# Tuning a helical minibinder against an ArsR-type protein

The target was an HTH arsR-type domain-containing protein from Pseudomonadota, and the starting design was a 71-residue minibinder.

Target sequence: MDITMMQRAARQASDLMKALSNENRLMILCQLADGEKSVGELAALLELPQPAVSQQLARMRNQGLVASRKNAQMVHYSLAGDAATRVIAVLYELYCAPAEAQAKTGELEAAGDAPGEGSLR

Starting design: SEELKQAVGEALFQQFMEGQKAVLIKILKRKYPNLSDEEIEKMADEIFDRYYDRLRKAFLEAFSEIVAEAQ

Modelled complex:
């Protein structure tokens, strides 16, 4: 392995890292972990204008983080490769599960194992 | 070159975690506007302690795959 290969790999990892450190791009990538989606679907899920979502997808495609393909008359986006998928899955749990759990505070099945050491619930 | 890979992967992971902490703190401040900065910081650290090992494993595996693909 030479320095040129390591520099390319580090740049690819840095691009993923930067995308995941922006809340809107993080949410786009997390939605794509569930499967291919169109710009319209992502815009609805994120409550953002379609042009804003399309611009972010184009940037991330140019960075190699997402891929696009046409299916009939629609363009669908998906995650590019398995490298990002595992990281995104853990981040989705971290960010989306707490938000979802907060919204569903009355959910009964979470009662069995309260954490409570550091921050007590 | 294995030394370089390990050093680069660890440095990138530490930078990644710093970026993630900034995002988490912003989200927690929005969700709990009445908590102090110190209370938010402690909450963020406790949440990250729960996910640290899984994030580290996932990130370093992703970096190793990127490196292997570059060969």
């Amino acid at each position: 392995m030479d320095i040129t290969m390591m520099q390319r790999a580090a740049r690819q990892a840095s691009d993923l890292m930067k995308a995941l450190s922006n809340e809107n791009r993080l949410m786009i990538l997390c939605q794509l972990a569930d499967g291919e989606k169109s710009v319209g679907e992502l815009a609805a899920l994120l409550e953002l204008p379609q042009p804003a979502v399309s611009q972010q997808l184009a940037r991330m495609r140019n960075q190699g983080l997402v891929a696009s393909r046409k299916n009939a008359q629609m363009v669908h986006y998906s995650l590019a490769g398995d490298a990002a998928t595992r990281v995104i899955a853990v981040l989705y749990e971290l960010y989306c599960a707490p938000a979802e759990a907060q919204a569903k505070t009355g959910e009964l099945e979470a009662a069995g194992d309260a954490p409570g050491e550091g921050s007590l619930r | 070159s294995e030394e370089l890979k390990q050093a680069v992967g660890e440095a990138l992971f530490q930078q990644f975690m710093e970026g993630q902490k900034a995002v988490l703190i912003k989200i927690l401040k929005r969700k709990y506007p009445n908590l102090s900065d110190e209370e938010i910081e402690k909450m963020a650290d406790e949440i990250f302690d729960r996910y640290y090992d899984r994030l580290r494993k996932a990130f370093l595996e992703a970096f190793s795959e990127i490196v292997a693909e570059a060969q």

The binder laid two helices against a mostly helical surface. In the first, L4 and V8 met the target's M6, while F16 sat among the target's M17, L20, V87 and L91. Farther along, binder Q20 hydrogen-bonded to target Y95 and the L20 backbone, and binder R30 formed a salt bridge with target E23. The second helix ran from the target's L94, past V90 and A83, to its N-terminal helix.

All structures and binding outcomes here are computational predictions, and none has been measured.

## Step 1: V67L

V67L left predicted affinity about the same. Near the end of the second helix, valine had touched the target's M1 and M6, whereas leucine touched M6 and A9. Binder K5 also lost contact with target M6. The starting design remained the running best.

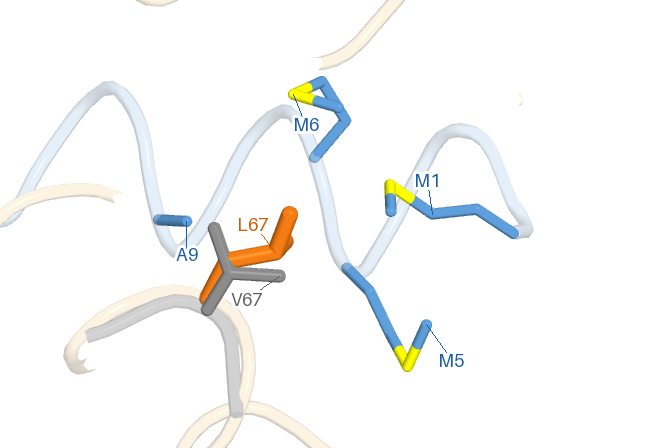
V67L, with the old side chain in gray, the new one in orange and target residues M1, M5, M6 and A9 in blue. Throughout, dashed lines are the polar contacts of just the one model drawn; the text counts only contacts that most of the models share.

## Step 2: Y51H

Y51H made a poorer predicted binder and was dropped. Both side chains rested against the target's E93 and L94 from the second helix, so the contacts alone do not explain the decline. A smaller, more polar ring may be a less suitable cover for that leucine.

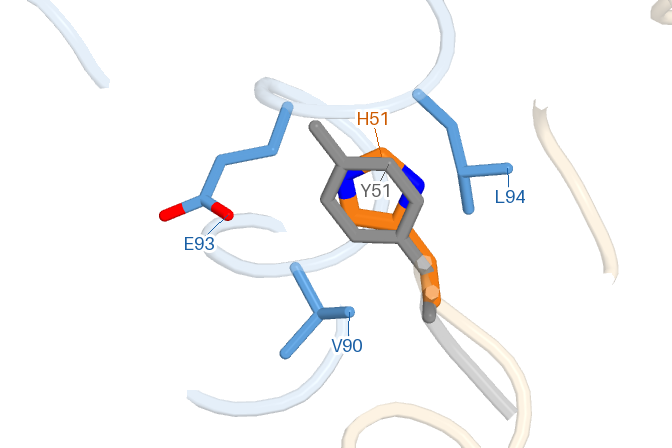
Y51H beside target residues V90, E93 and L94.

## Step 3: G19M

Predicted affinity was higher with G19M, which became the running best. Glycine, in the first helix, had only grazed the target's S21. Methionine reached across M17, K18 and S21, although binder Q20 lost contact with target L91. The flexible, nonpolar side chain probably filled vacant space, and methionine also generally favors a helix more than glycine does.

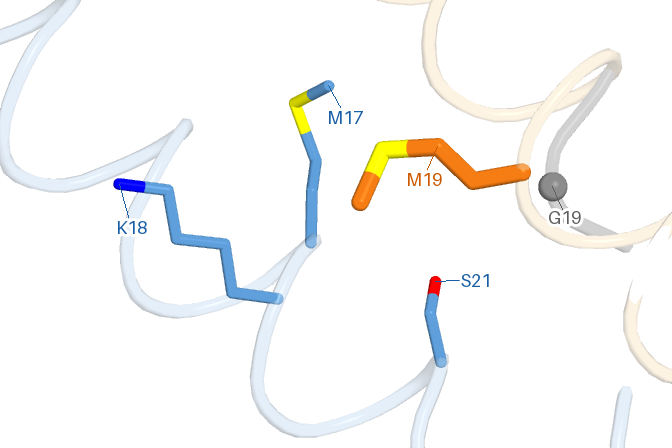
G19M with target residues M17, K18 and S21.

## Step 4: Y51N

With Y51N, predicted affinity was lower, so tyrosine stayed. In the running best, it lay against the target's E93, L94 and T105 and hydrogen-bonded to the E93 backbone. Asparagine retained only L94. Elsewhere, binder L24 lost target L94, while binder Q20 regained target L91. A short, polar amide apparently could not replace the ring's broad surface.

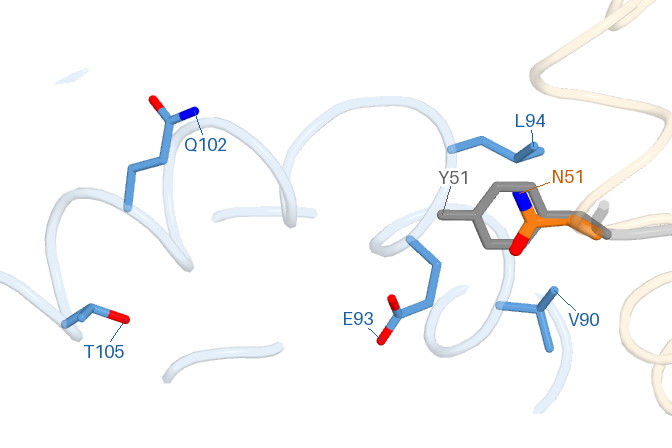
Y51N near target residues E93, L94 and T105.

## Step 5: Y51L

The Y51L variant was also a poorer predicted binder and was set aside. Leucine kept the target's L94 but lost E93, T105 and the backbone hydrogen bond, while binder Q20 again met target L91. Nonpolar character alone seemed insufficient here, suggesting that reach and shape mattered too.

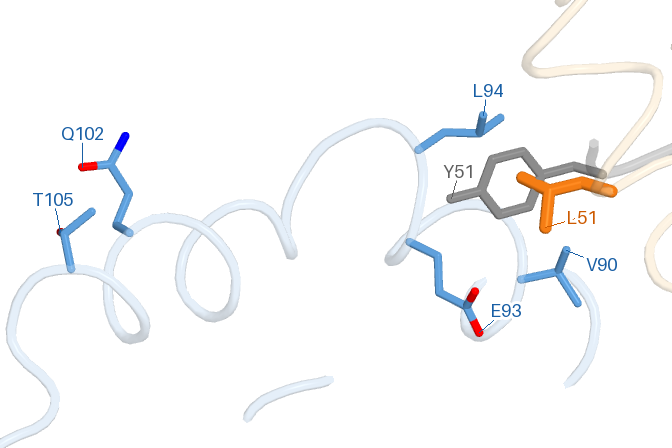
Y51L alongside target residues E93, L94 and T105.

## Step 6: V23L

V23L produced a better predicted binder and joined G19M in the running best. From the first helix, valine had contacted the target's S21 and Y95. Leucine kept both and added E23. Its extra carbon plausibly let it fill the site more fully, since even a charged residue like glutamate offers a nonpolar stretch to lean on.

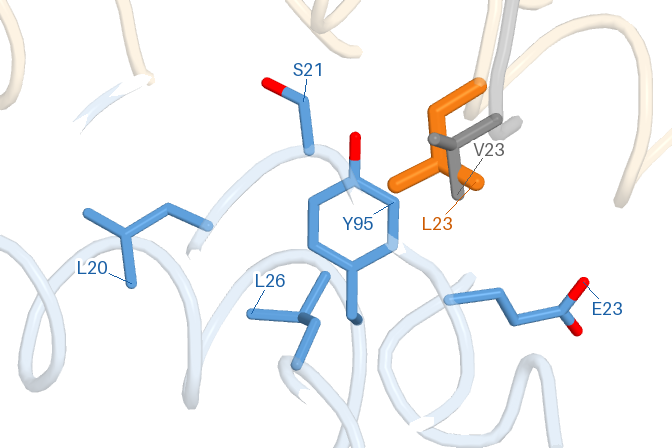
V23L among target residues L20, S21, E23, L26 and Y95.

## Step 7: I27H

I27H lowered predicted affinity and was not kept. One turn farther along the first helix, isoleucine had spanned the target's E23 and Y95. Histidine touched only Y95, and binder Q20 also stopped packing against that tyrosine. The polar ring may have fitted this patch less snugly than a branched hydrocarbon.

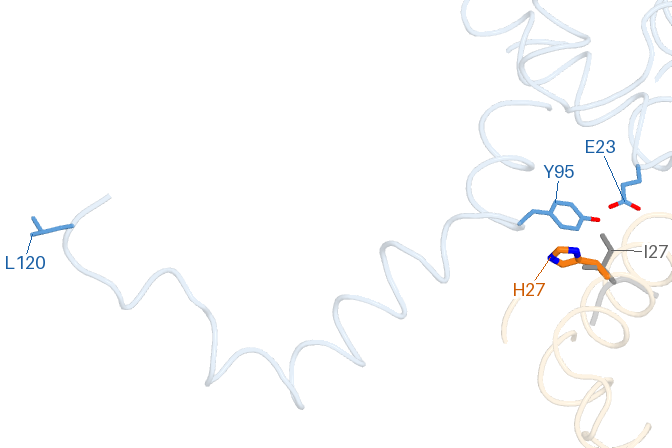
I27H with target residues E23, Y95 and L120.

## Step 8: Y51F

Predicted affinity was essentially unchanged by Y51F, and the running best kept tyrosine. Phenylalanine preserved the contacts with the target's V90, E93 and L94 but, lacking a hydroxyl, gave up the hydrogen bond to the E93 backbone. That bond therefore looked dispensable. Together with the histidine, asparagine and leucine results, this pointed to the large, mostly nonpolar aromatic ring as the useful feature.

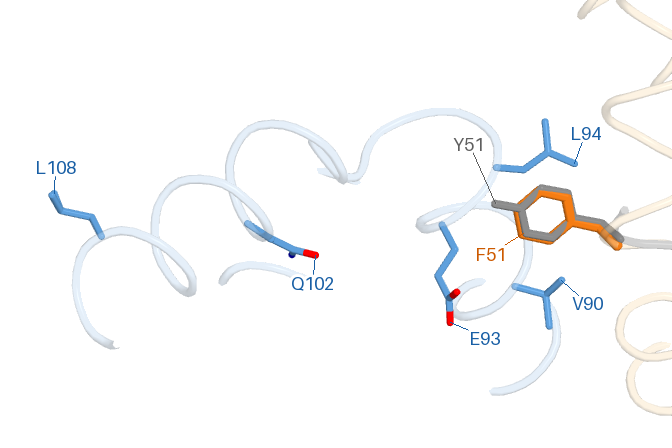
Y51F next to target residues V90, E93 and L94.

## Step 9: I66L

I66L gave a comparable predicted binder and was not carried forward. Late in the second helix, both isomers sat against the target's A9, Q12 and A13, suggesting that either branching pattern could cover the patch. Binder A70 gained packing against target M5 and R8 without evident benefit.

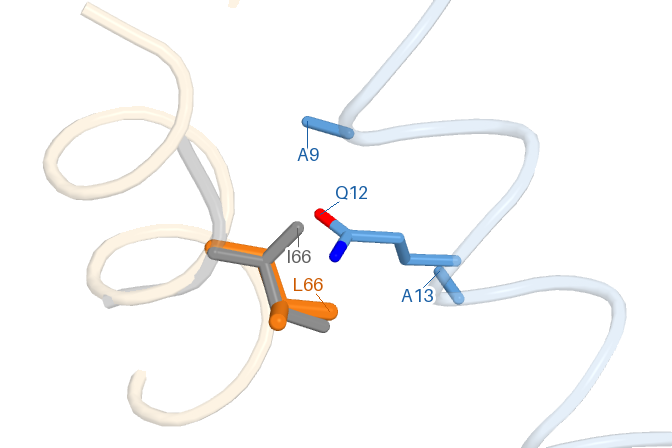
I66L beside target residues A9, Q12 and A13.

## Step 10: Y32F

Y32F made no appreciable difference to predicted affinity, so the running best stood. The tyrosine, in the loop between the binder's helices, had no consistent target contact, and phenylalanine merely brushed the target's A114. Removing the hydroxyl probably mattered little at such a peripheral site.

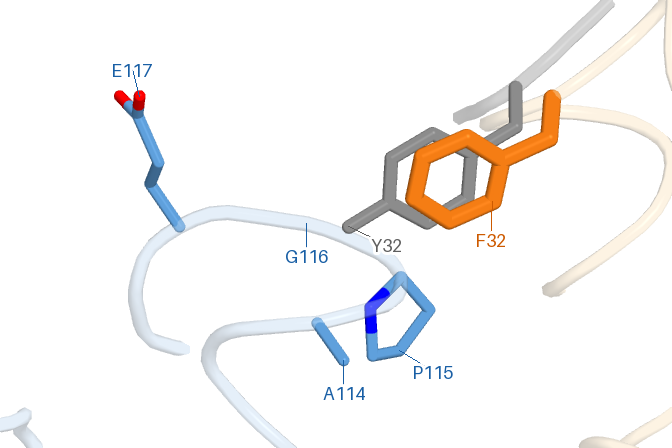
Y32F near target residues A114, P115, G116 and E117.

## Step 11: F63I

After F63I, predicted affinity stayed about level, and phenylalanine was retained. Its ring had reached from the second helix to the target's M6, A9 and A13, whereas isoleucine reached only A13. Binder L4 and V8 also lost target M6, and binder L12 lost target A10, while binder A70 gained target A9. The contacts do not explain why these losses cost so little.

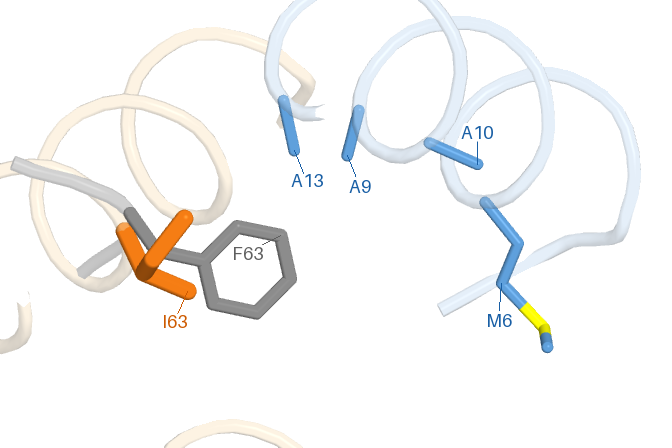
F63I among target residues M6, A9, A10 and A13.

## Step 12: E65I

The E65I variant was a better predicted binder, and the substitution was carried forward with G19M/V23L. Glutamate, on the second helix, had touched the target's A83 and formed a salt bridge with R86. Isoleucine gave up that pairing and settled against D82, A83 and R86. Binder I66 also gained target A83, while binder A58 lost target V87.

Exposed salt bridges often contribute little because water already accommodates both charges well. Covering alanine and the carbon portions of its charged neighbors may have been worth more here.

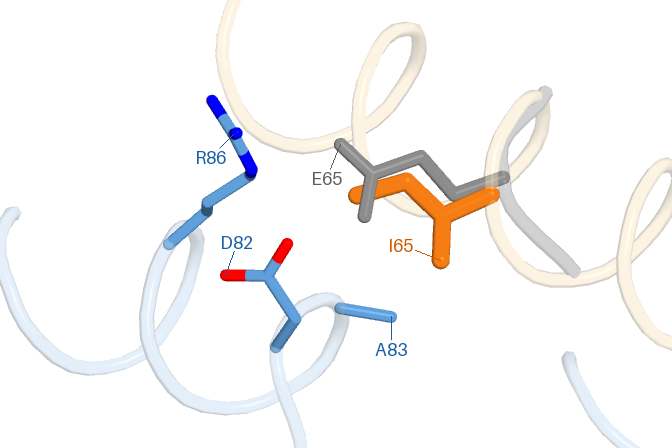
E65I with target residues D82, A83 and R86.

## Step 13: Q15V

Q15V was neither a better nor a poorer predicted binder, and glutamine stayed. Both residues contacted the target's M17 from the first helix. Valine was more hydrophobic but found no additional partner, which may be why it offered no advantage.

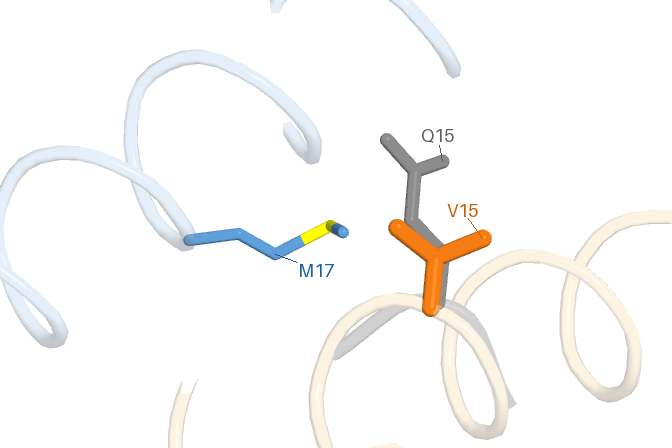
Q15V beside target residue M17.

## Step 14: I47L

Predicted affinity held roughly steady with I47L, leaving the running best as it was. Isoleucine had leaned on the target's L94 from the second helix, while leucine made no lasting target contact. Binder L24, F48 and Y51 also bordered L94 and perhaps covered it well enough.

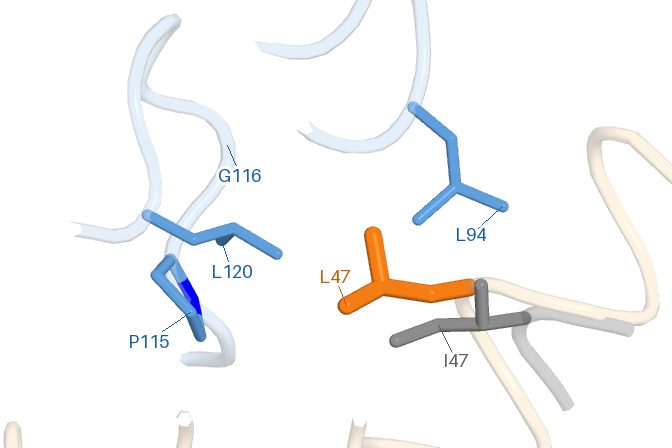
I47L with target residues L94, P115, G116 and L120.

## Step 15: Q71N

Q71N yielded much the same predicted affinity and was not adopted. The binder's C-terminal glutamine had rested on the target's M5, and the shorter asparagine only skimmed M1 and M5. Chain ends are often mobile, so the original contact may have contributed little.

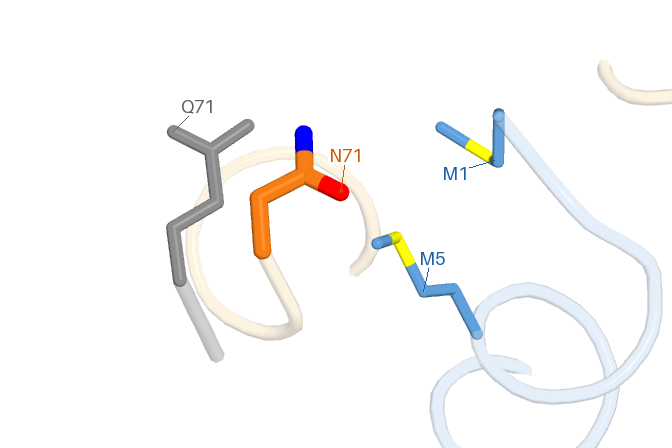
Q71N near target residues M1 and M5.

## Step 16: M43S

With M43S, the design was a similar predicted binder, so methionine remained. From the second helix it had touched the target's P115, whereas serine had no stable target partner. Binder K31 also lost its hydrogen bond to the backbone of target S119. These contacts with the target's C-terminal stretch appeared to carry little weight.

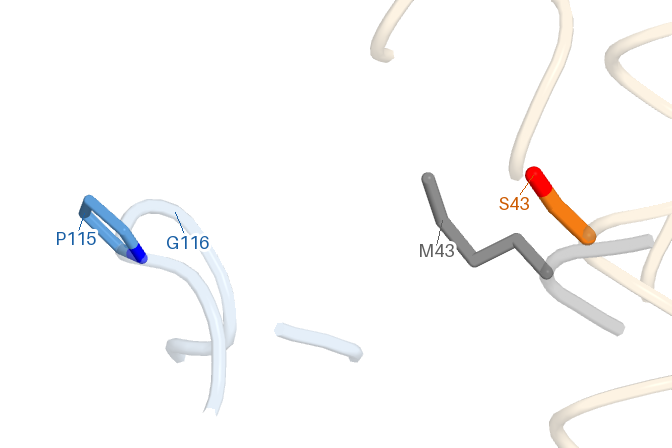
M43S alongside target residues P115 and G116.

## The overall best: G19M/V23L/E65I

The best design in the series combined G19M/V23L/E65I. It was a far better predicted binder than the start, and its interface was modelled with confidence.

Final sequence: SEELKQAVGEALFQQFMEMQKALLIKILKRKYPNLSDEEIEKMADEIFDRYYDRLRKAFLEAFSIIVAEAQ

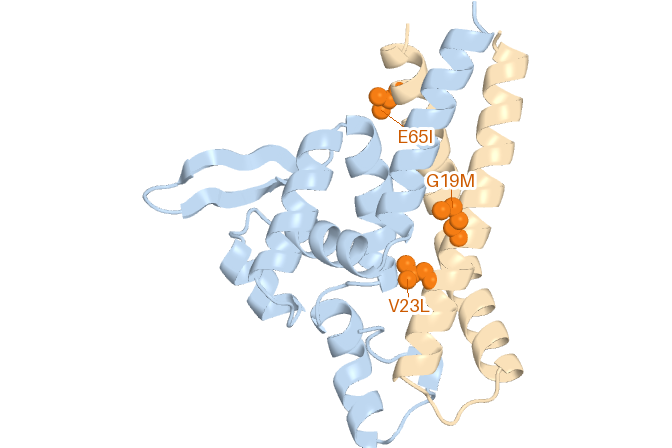
The whole final complex, with the target in pale blue, the binder in pale orange and the G19M/V23L/E65I side chains as orange spheres.

## What this target wants from a binder

On the binder's first helix, the predictions favored nonpolar side chains with enough reach: methionine at 19 against the target's M17, K18 and S21, and leucine at 23 and isoleucine at 27 against its E23 and Y95. Around them, binder F16 supplied hydrophobic packing, Q20 hydrogen bonds and R30 a salt bridge, although none of those was varied.

On the second helix, they favored tyrosine or phenylalanine at 51, over the target's E93 and L94. At 65, they preferred isoleucine to glutamate against the target's D82, A83 and R86, even at the cost of a salt bridge. Binder positions 15, 32, 43, 47, 63, 66, 67 and 71 each tolerated the one substitution tried.

For predicted affinity, the choices to avoid were glycine at 19, the shorter valine at 23, histidine at 27, and a smaller polar or non-aromatic side chain in place of the six-membered ring at 51.